# Antibody Fv variants against a bacterial thioesterase domain-containing protein

Target, a bacterial thioesterase domain-containing protein: MASRRTIITALGIEITEATHDRVSGTMPVNENTIQYAGFLHGGASVVLAETLASIGTFLHIDPNTQSCFGTEINASHLRSRTSGTVTGVALPIYKGRTTQVWEIQISGDDGKLVCISRCTCAIVNRPAAGTTSGAKGEPASTQEPE

Starting Fv (heavy chain H: and light chain L:, each numbered sequentially): VH: QVQLQESGPGLVKPSETLSLTCTVSGFSMIKHGLHWVRQAPGKGLEWLGVILYFIPTTYNTPFTSRLTISVDTSKNQFSLKLSSVTAADTAVYYCARQGDGGFDHWGQGTLVTVSS VL: EIVLTQSPDFQSVTPKEKVTITCRASQSVQDNLHWYQQKPDQSPKLLIKHASESVSGIPSRFSGSGSGTDFTLTINSLEAEDAATYYCQQSKRSPRTFGQGTKLEIK

Predicted starting complex, target first:
């Protein structure tokens, strides 16, 4: 699992805090995350936001019996960046039995807001056909943090 | 009641592998960042790395080639292995849980001495 | 790597005094700065999270302030039991780093 190459690893995303009420991570502004004109791609910011929200929701489920996934995300891109690192902080807005909503603020090295996002995640119960430990995960039974 | 406790040999020979286990209770270990931190005698705190169940492990830069952190959820344990140790690795080793900011619970610490 | 520099390294203090300890980061950590107390032969204990947020079970005489690069831990009325070494720690970026520590002793 740790060796799998994903969009998270491709964009250089690192998770720096992960708790029930706060998830944070960083993403470099570099050739893997910029758009054609050399500014941080708005879509890269959305990948960071979705990742943080998905982890936050995952921390509230029982991975042996439940799965979670994003169902909606929106973002407003407020400032451009050409270099350095952005930091995302996700805080829960709503923690329901089947739905969580997280708000993500992404800021630059100067602390100024680059992007604000809201992500809705669904929690679903899996059929009780069997359980596996979450350490290795089967494709159909694994959680999809994003 | 959240508890963490380190265990393992207190004496390790140079060039061998230091191996420690942290046993946890009172919380779901797959829902928190789990950290190793060490403190050489009379010195400050040095962060070694973190494991969070579904996220790739992150290690402090000097240790990336020698350090492995792993988890065994069936035993409520996570472990540290540090290969090719020298006297510079002599320290008190702590396991710690990431809280809602900072490390909110720590083990009692275990001294590991690297000596011939 | 973000370097945290504490000041002072050592301070001899009198009970009931107001004590301040500073932590300066080599680059902005925003509010991702936490404070710990470590008494001799004990594990560190979290005092303040996210620069200024209180931690359950910690006496109200401990407070934190600051953001960005400059942070302060304040003990408003020192108790004898507060003799310890104090560390700041940042969680903004990998690797997490600690300040070098500030040792407080009772006169």
């Amino acid at each position: 699992m740790a060796s799998r190459r994903t969009i998270i690893t491709a964009l250089g995303i690192e998770i720096t805090e992960a708790t029930h009420d706060r998830v944070s991570g960083t993403m470099p502004v570099n050739e893997n995350t910029i758009q054609y004109a050399g500014f941080l791609h708005g879509g890269a910011s959305v990948v960071l936001a979705e990742t943080l929200a998905s982890i936050g929701t995952f921390l509230h489920i029982d991975p042996n019996t439940q799965s979670c996934f994003g169902t909606e995300i929106n973002a407003s891109h407020l400032r451009s960046r050409t270099s350095g690192t952005v930091t995302g902080v996700a805080l829960p807005i709503y923690k329901g039995r089947t739905t969580q909503v997280w708000e993500i603020q992404i800021s630059g090295d100067d602390g100024k807001l680059v992007c604000i996002s809201r992500c809705t995640c669904a929690i679903v119960n899996r059929p009780a056909a069997g359980t596996t430990s979450g350490a290795k995960g089967e494709p159909a039974s694994t959680q999809e943090p994003e | 009641q959240v508890q963490l406790q380190e265990s393992g040999p207190g004496l390790v020979k140079p060039s061998e592998t230091l191996s420690l286990t942290c046993t946890v209770s009172g919380f779901s270990m797959i829902k928190h960042g789990l950290h190793w931190v060490r403190q050489a005698p009379g010195k400050g705190l040095e962060w070694l790395g973190v494991i969070l169940y579904f996220i790739p492990t992150t290690y402090n830069t000097p240790f990336t080639s020698r350090l492995t952190i792993s988890v065994d959820t069936s035993k409520n344990q996570f472990s540290l292995k540090l290969s090719s140790v020298t006297a510079a690795d002599t320290a008190v080793y702590y396991c710690a849980r990431q809280g809602d900011g900072g490390f909110d619970h720590w083990g009692q610490g275990t001294l590991v001495t690297v000596s011939s | 790597e973000i370097v945290l520099t504490q000041s002072p390294d050592f301070q001899s203090v009198t009970p009931k005094e107001k004590v301040t300890i500073t932590c300066r980061a080599s680059q902005s950590v925003q509010d991702n700065l936490h404070w710990y107390q470590q008494k001799p032969d004990q594990s560190p204990k979290l005092l303040i999270k996210h620069a200024s947020e209180s931690v359950s079970g910690i006496p109200s005489r401990f407070s934190g302030s600051g953001s960005g690069t400059d942070f302060t831990l304040t003990i408003n009325s020192l108790e004898a039991e507060d003799a310890a070494t104090y560390y700041c720690q940042q969680s903004k970026r990998s690797p997490r780093t600690f300040g070098q520590g500030t040792k407080l002793e009772i006169k």

Binding was never measured, and all structures and outcomes below are computational predictions.

## Round 1: H:p.Ile30Met

Predicted affinity annotation (H:p.Ile30Met, CDR-H1): no real departure from the parent sequence. Isoleucine and methionine both rested against target Pro63, suggesting that this loop accepted either hydrophobic shape. Elsewhere, L:Gln30 lost its hydrogen bond to target Ser107 and L:His50 lost contact with target Arg22, without evident cost. The mutation was not kept.

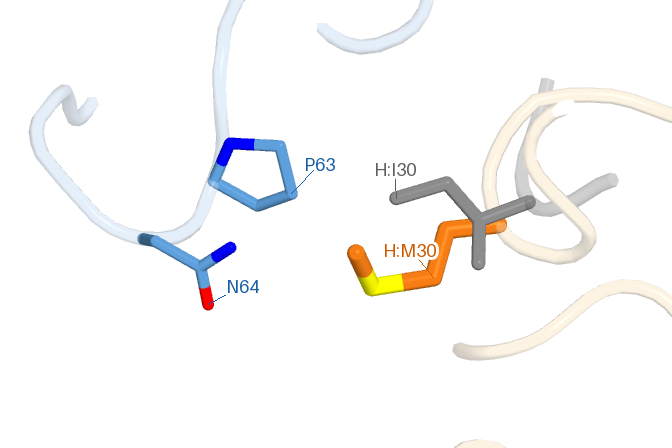
H:p.Ile30Met, with the old side chain in gray, the new one in orange, and target Pro63 and Asn64 in blue. Throughout, dashed lines are the polar contacts of just the one model drawn; the description keeps to bonds found in a majority of the models.

## Round 2: H:p.Tyr53Leu

The H:p.Tyr53Leu variant's predicted affinity sank below that of the parent sequence. This CDR-H2 tyrosine had held no consistent contact with the target, and the leucine variant could not be placed reliably, so contacts did not explain the decline. Tyrosine stayed.

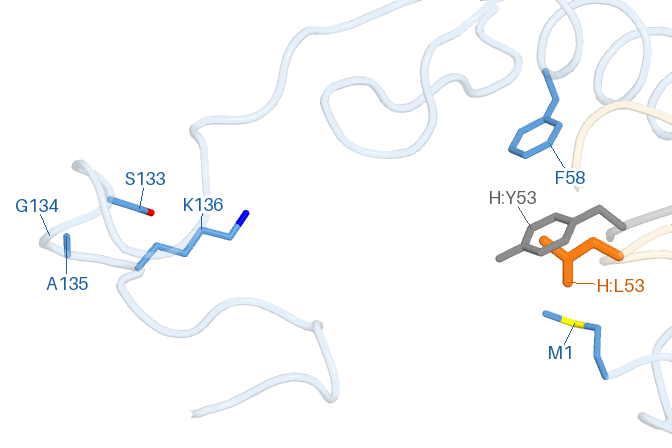
H:p.Tyr53Leu, shown with target Met1, Phe58 and Ser133 through Lys136.

## Round 3: H:p.Ile55Val

Upon H:p.Ile55Val in CDR-H2, the complex was predicted to form more readily. Isoleucine had touched target Ile15 in a strand and target Ile55 in a helix, whereas the shorter valine reached only Ile15.

Meanwhile, H:Asp100 exchanged its hydrogen bond to target Thr19 for packing and no longer sat near the like charge of target Asp21. L:Gln30 lost its bond to target Ser107. The benefit may have come from a small repositioning that eased charge repulsion. The variant became the parent sequence.

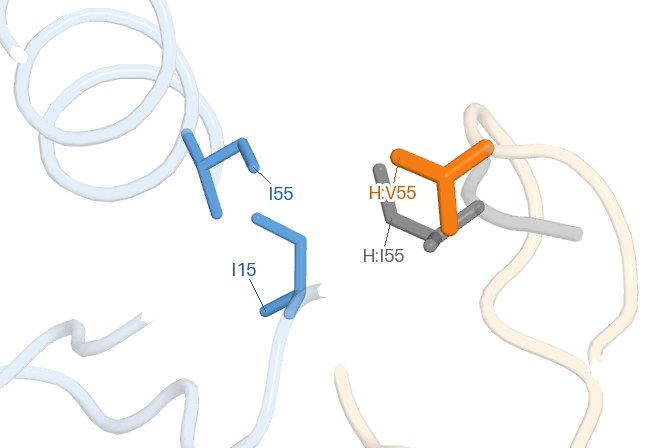
H:p.Ile55Val, shown with target Ile15 and Ile55.

## Round 4: H:p.Gly99Tyr

The computed verdict on H:p.Gly99Tyr was sharply reduced binding. This CDR-H3 glycine had only grazed target Thr19, and the tyrosine variant gave no trustworthy binding geometry. An aromatic ring may not have fitted, or the loop may have needed glycine's backbone freedom. The mutation was dropped.

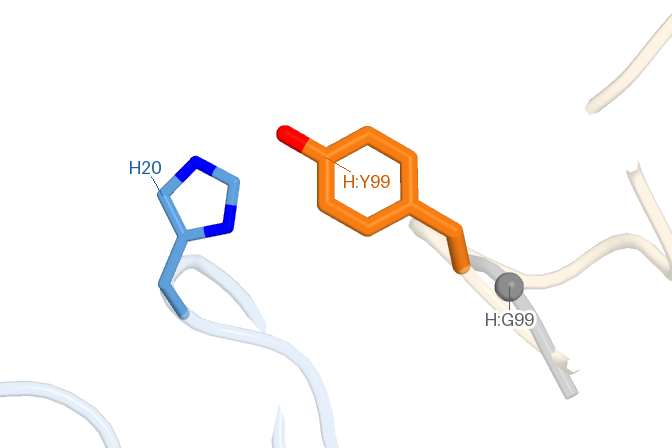
H:p.Gly99Tyr, shown with target His20.

## Round 5: H:p.Lys31Met

With H:p.Lys31Met in CDR-H1, binding was expected to be far poorer. Lysine had lain against target Leu59 and hydrogen-bonded to the backbone of target Leu59 and Ile61, where a helix gives way to a loop. Exposed carbonyls at a helix end suit an ammonium group, and methionine cannot donate such bonds. That plausibly explained the loss, although the variant's placement was uncertain. Lysine was retained.

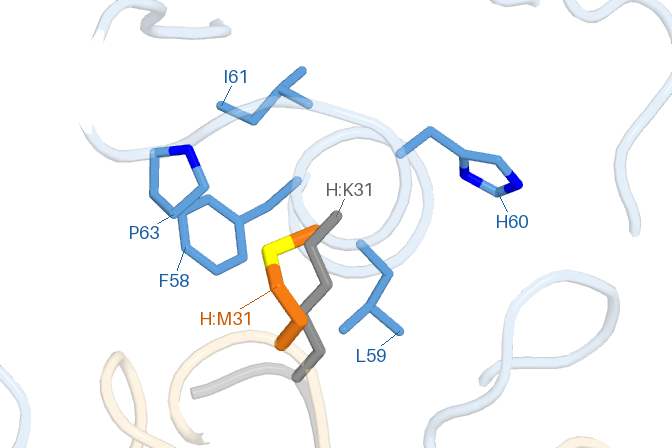
H:p.Lys31Met, shown with target Phe58, Leu59, His60, Ile61 and Pro63.

## Round 6: H:p.Gly101Asn

Predicted affinity annotation (H:p.Gly101Asn, CDR-H3): a steep decline from the parent sequence. Glycine had made marginal contact with target Glu17, and no dependable complex emerged with asparagine. The added side chain may have crowded the approach to this strand or distorted the binder's loop. Glycine stayed.

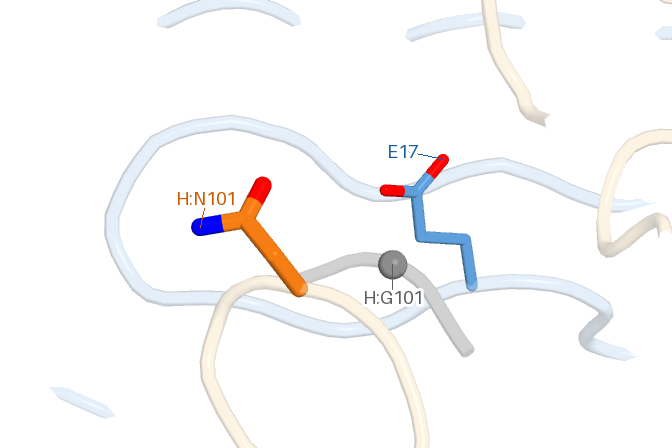
H:p.Gly101Asn, shown with target Glu17.

## Round 7: L:p.Lys92Ile

The L:p.Lys92Ile variant's predicted affinity rose far above that of the parent sequence. In CDR-L3, lysine's hydrogen bond to target Thr87 gave way to isoleucine packing against the same strand residue. Threonine offers a methyl group as well as a hydroxyl, and isoleucine may have covered it without the cost of partly burying a charge.

The L:Ser91 backbone also gained a hydrogen bond to target Thr16, while L:His50 settled against target Glu17 and H:Tyr53 against target Met1. The mutation was carried forward.

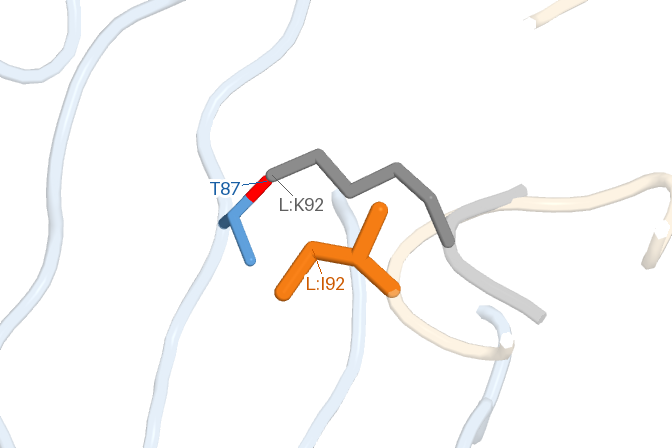
L:p.Lys92Ile, shown with target Thr87.

## Round 8: L:p.Arg93Lys

Upon L:p.Arg93Lys in CDR-L3, the modelled complex formed more readily. Lysine preserved the salt bridge to Asp109 in a target loop but gave up arginine's packing against target Thr85. New hydrogen bonds linked H:Gln98 to the target Ala18 backbone, L:Asn32 to target Glu17, and the L:Ile92 backbone to target Thr16. The slimmer cation may have let surrounding residues seat better. The mutation joined the parent sequence.

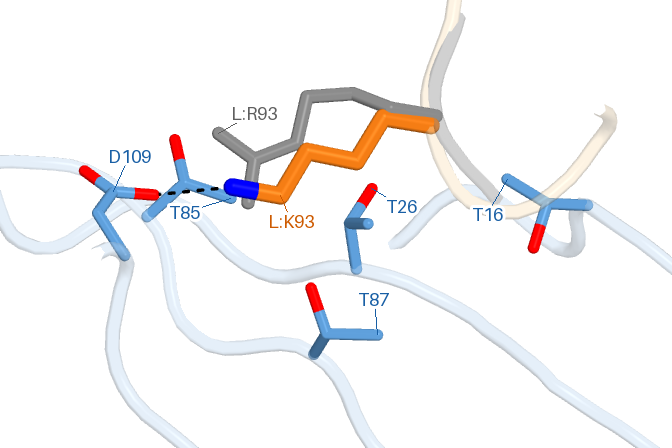
L:p.Arg93Lys, shown with target Thr16, Thr26, Thr85, Thr87 and Asp109.

## Round 9: L:p.Arg96Leu

The computed verdict on L:p.Arg96Leu was improved binding. This CDR-L3 arginine had hydrogen-bonded to the backbone of target Ile15 and Thr16 and leaned on Thr16. Leucine kept only the packing. However, hydrogen bonds appeared from the H:Gly102 backbone to target Glu17 and from L:Asn32 to target Arg22 and Ser24. A compact nonpolar residue was perhaps easier to bury against the strand, with the new bonds offsetting those lost. Leucine was kept.

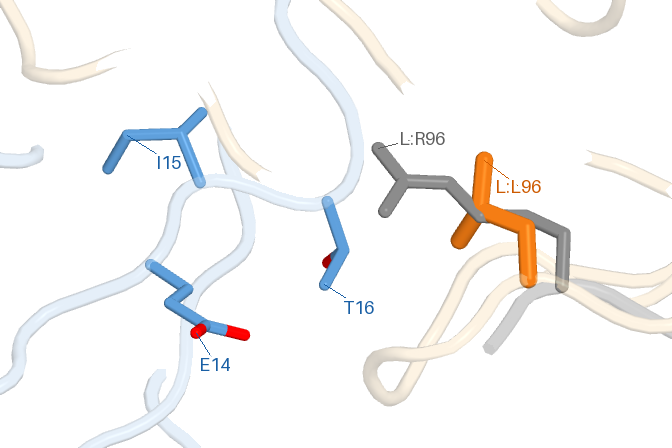
L:p.Arg96Leu, shown with target Glu14, Ile15 and Thr16.

## Round 10: L:p.Lys93Arg

With the CDR-L3 reversion L:p.Lys93Arg, binding was expected to be comparable to that of the parent sequence. Lysine by now rested on target Thr26, whereas arginine returned to target Thr85, and the bond from H:Gly102 to target Glu17 disappeared. Both cations paired with target Asp109. This suggested that either could supply the charge, and that lysine's earlier advantage depended on its surroundings. Lysine remained.

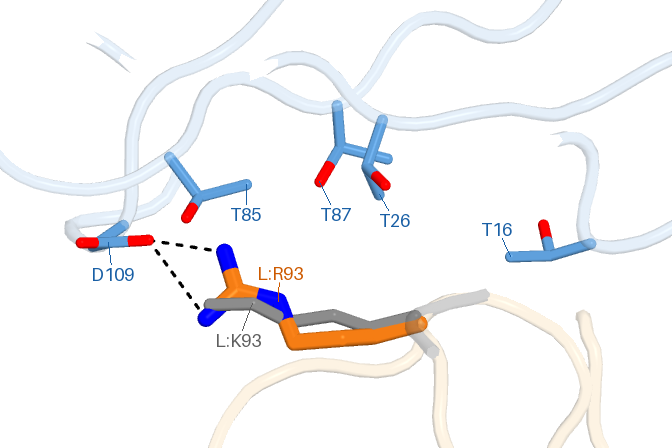
L:p.Lys93Arg, shown with target Thr16, Thr26, Thr85, Thr87 and Asp109.

## Round 11: H:p.Asp100Ser

Predicted affinity annotation (H:p.Asp100Ser, CDR-H3): a large decline from the parent sequence. Aspartate had nestled against target Thr19 and His20, hydrogen-bonding to the backbone and side chain of His20. Serine merely brushed target Glu17 and Thr19, its short hydroxyl apparently no substitute for a carboxylate. H:Leu52 also left target Ile15, and H:Gly102 and L:Asn32 lost their bonds to target Glu17. The mutation was discarded.

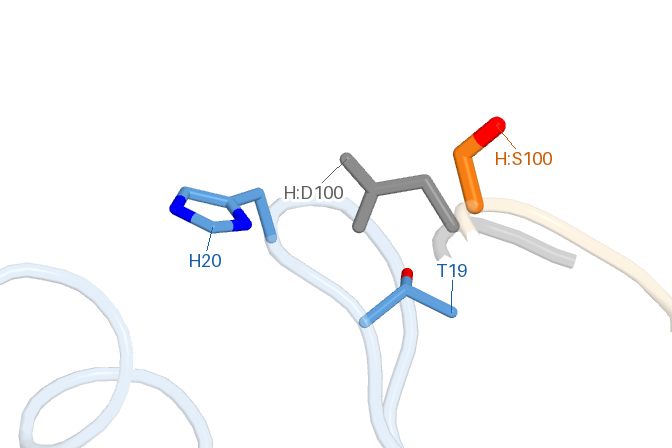
H:p.Asp100Ser, shown with target Thr19 and His20.

## Round 12: H:p.Asp100Thr

The H:p.Asp100Thr variant's predicted affinity fell far below that of the parent sequence. Threonine only skimmed target Glu17 and Thr19, and its extra methyl group did not restore the hold on the target's His20 loop. H:Val55 reached target Ile55, but H:Leu52 lost target Ile15, and the bonds from H:Gln98 to target Ala18 and H:Gly102 to target Glu17 broke. Aspartate stayed.

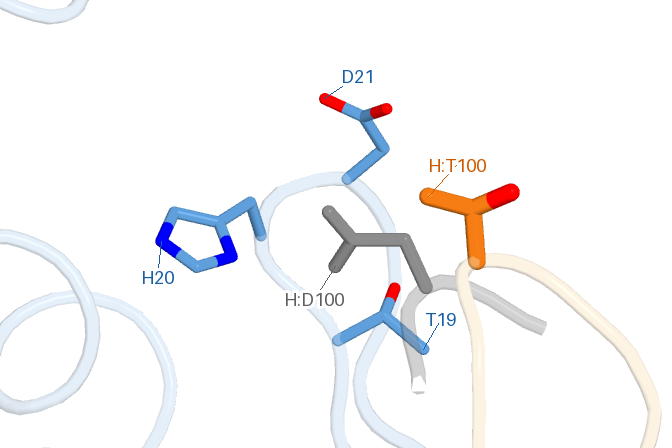
H:p.Asp100Thr, shown with target Thr19, His20 and Asp21.

## Round 13: H:p.Asp100Gly

Upon H:p.Asp100Gly, the complex was predicted to form less readily. Glycine forfeited the bonds to target His20 and scarcely met target Glu17 and Thr19. H:Val55 gained packing against target Ile55, while H:Leu52, H:Gly102 and L:Asn32 lost their respective contacts with target Ile15, Glu17 and Ser24. The contacts did not show why the penalty was milder than with serine or threonine. The parent sequence was unchanged.

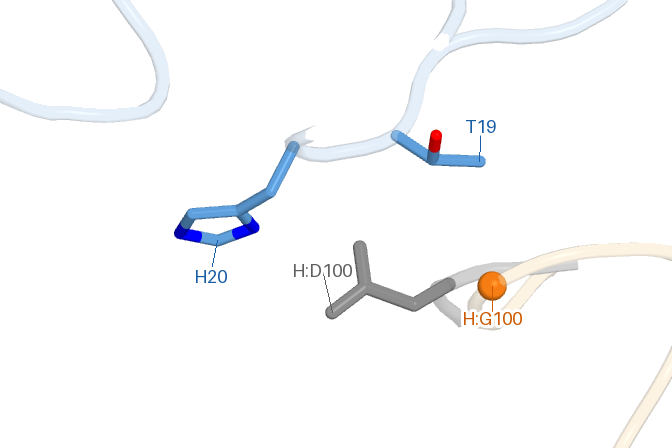
H:p.Asp100Gly, shown with target Thr19 and His20.

## Round 14: H:p.Val55Trp

The computed verdict on H:p.Val55Trp was greatly reduced binding. This CDR-H2 valine had sat against target Ile15, while the tryptophan variant could not be positioned with confidence. Together with valine's advantage over isoleucine, this suggested a hydrophobic site with limited room. Valine was retained.

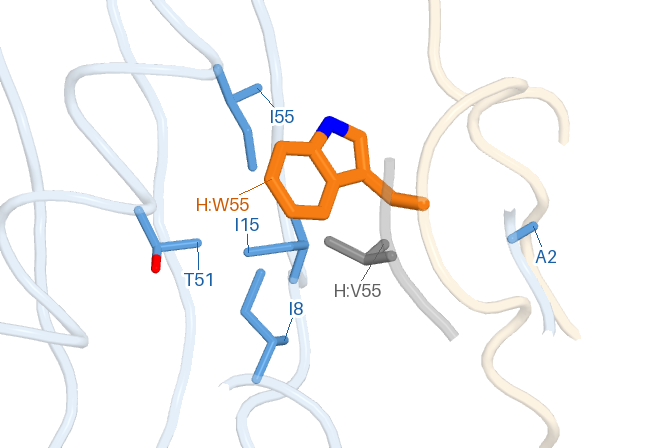
H:p.Val55Trp, shown with target Ala2, Ile8, Ile15, Thr51 and Ile55.

## Round 15: H:p.Asp100Phe

With H:p.Asp100Phe in CDR-H3, binding was expected to be much poorer. The ring lay against target His20 but lacked aspartate's hydrogen bonds there and its packing against target Thr19. Contacts elsewhere shifted as they had with glycine. Every replacement tried here lost the His20 bonds, suggesting that they mattered more than filling the space. The mutation was not adopted.

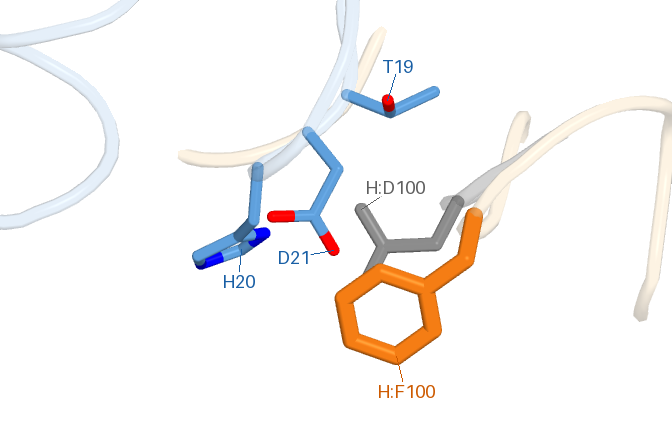
H:p.Asp100Phe, shown with target Thr19, His20 and Asp21.

## Final design

The best design carried H:p.Ile55Val, L:p.Lys92Ile, L:p.Arg93Lys and L:p.Arg96Leu. It was predicted to bind far better than the starting Fv, through a confidently modelled interface.

Final sequence: VH: QVQLQESGPGLVKPSETLSLTCTVSGFSMIKHGLHWVRQAPGKGLEWLGVILYFVPTTYNTPFTSRLTISVDTSKNQFSLKLSSVTAADTAVYYCARQGDGGFDHWGQGTLVTVSS VL: EIVLTQSPDFQSVTPKEKVTITCRASQSVQDNLHWYQQKPDQSPKLLIKHASESVSGIPSRFSGSGSGTDFTLTINSLEAEDAATYYCQQSIKSPLTFGQGTKLEIK

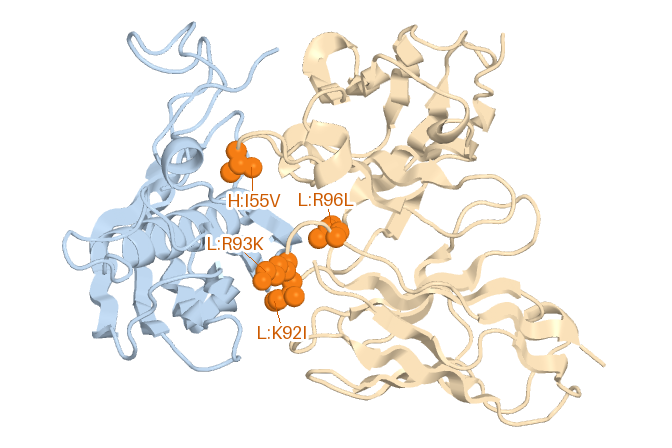
The whole final complex, with the target in pale blue, the binder in pale orange, and side chains that differ from the start as orange spheres.

## What the target wants from a binder

The modelled interface centred on target Glu14 through His20. Target Glu17 took hydrogen bonds from L:Asn32, L:His34, L:His50, L:Ser91 and the H:Gly102 backbone, and nearby target Arg22 paired with L:Asp31. These binder positions were not varied.

In CDR-L3, the predictions favored aliphatic residues over long cations at L:92 and L:96, facing target Thr87 and Thr16. At L:93, lysine matched or bettered arginine as the partner for target Asp109.

In the heavy chain, they favored aspartate at H:100 for bonding to target His20, lysine at H:31 for the backbone of target Leu59 and Ile61, and a small hydrophobic residue at H:55 against target Ile15. H:30 tolerated isoleucine or methionine. The predictions argued against replacing H:Asp100 or H:Lys31, enlarging H:Gly99, H:Gly101 or H:Val55, and exchanging H:Tyr53 for leucine.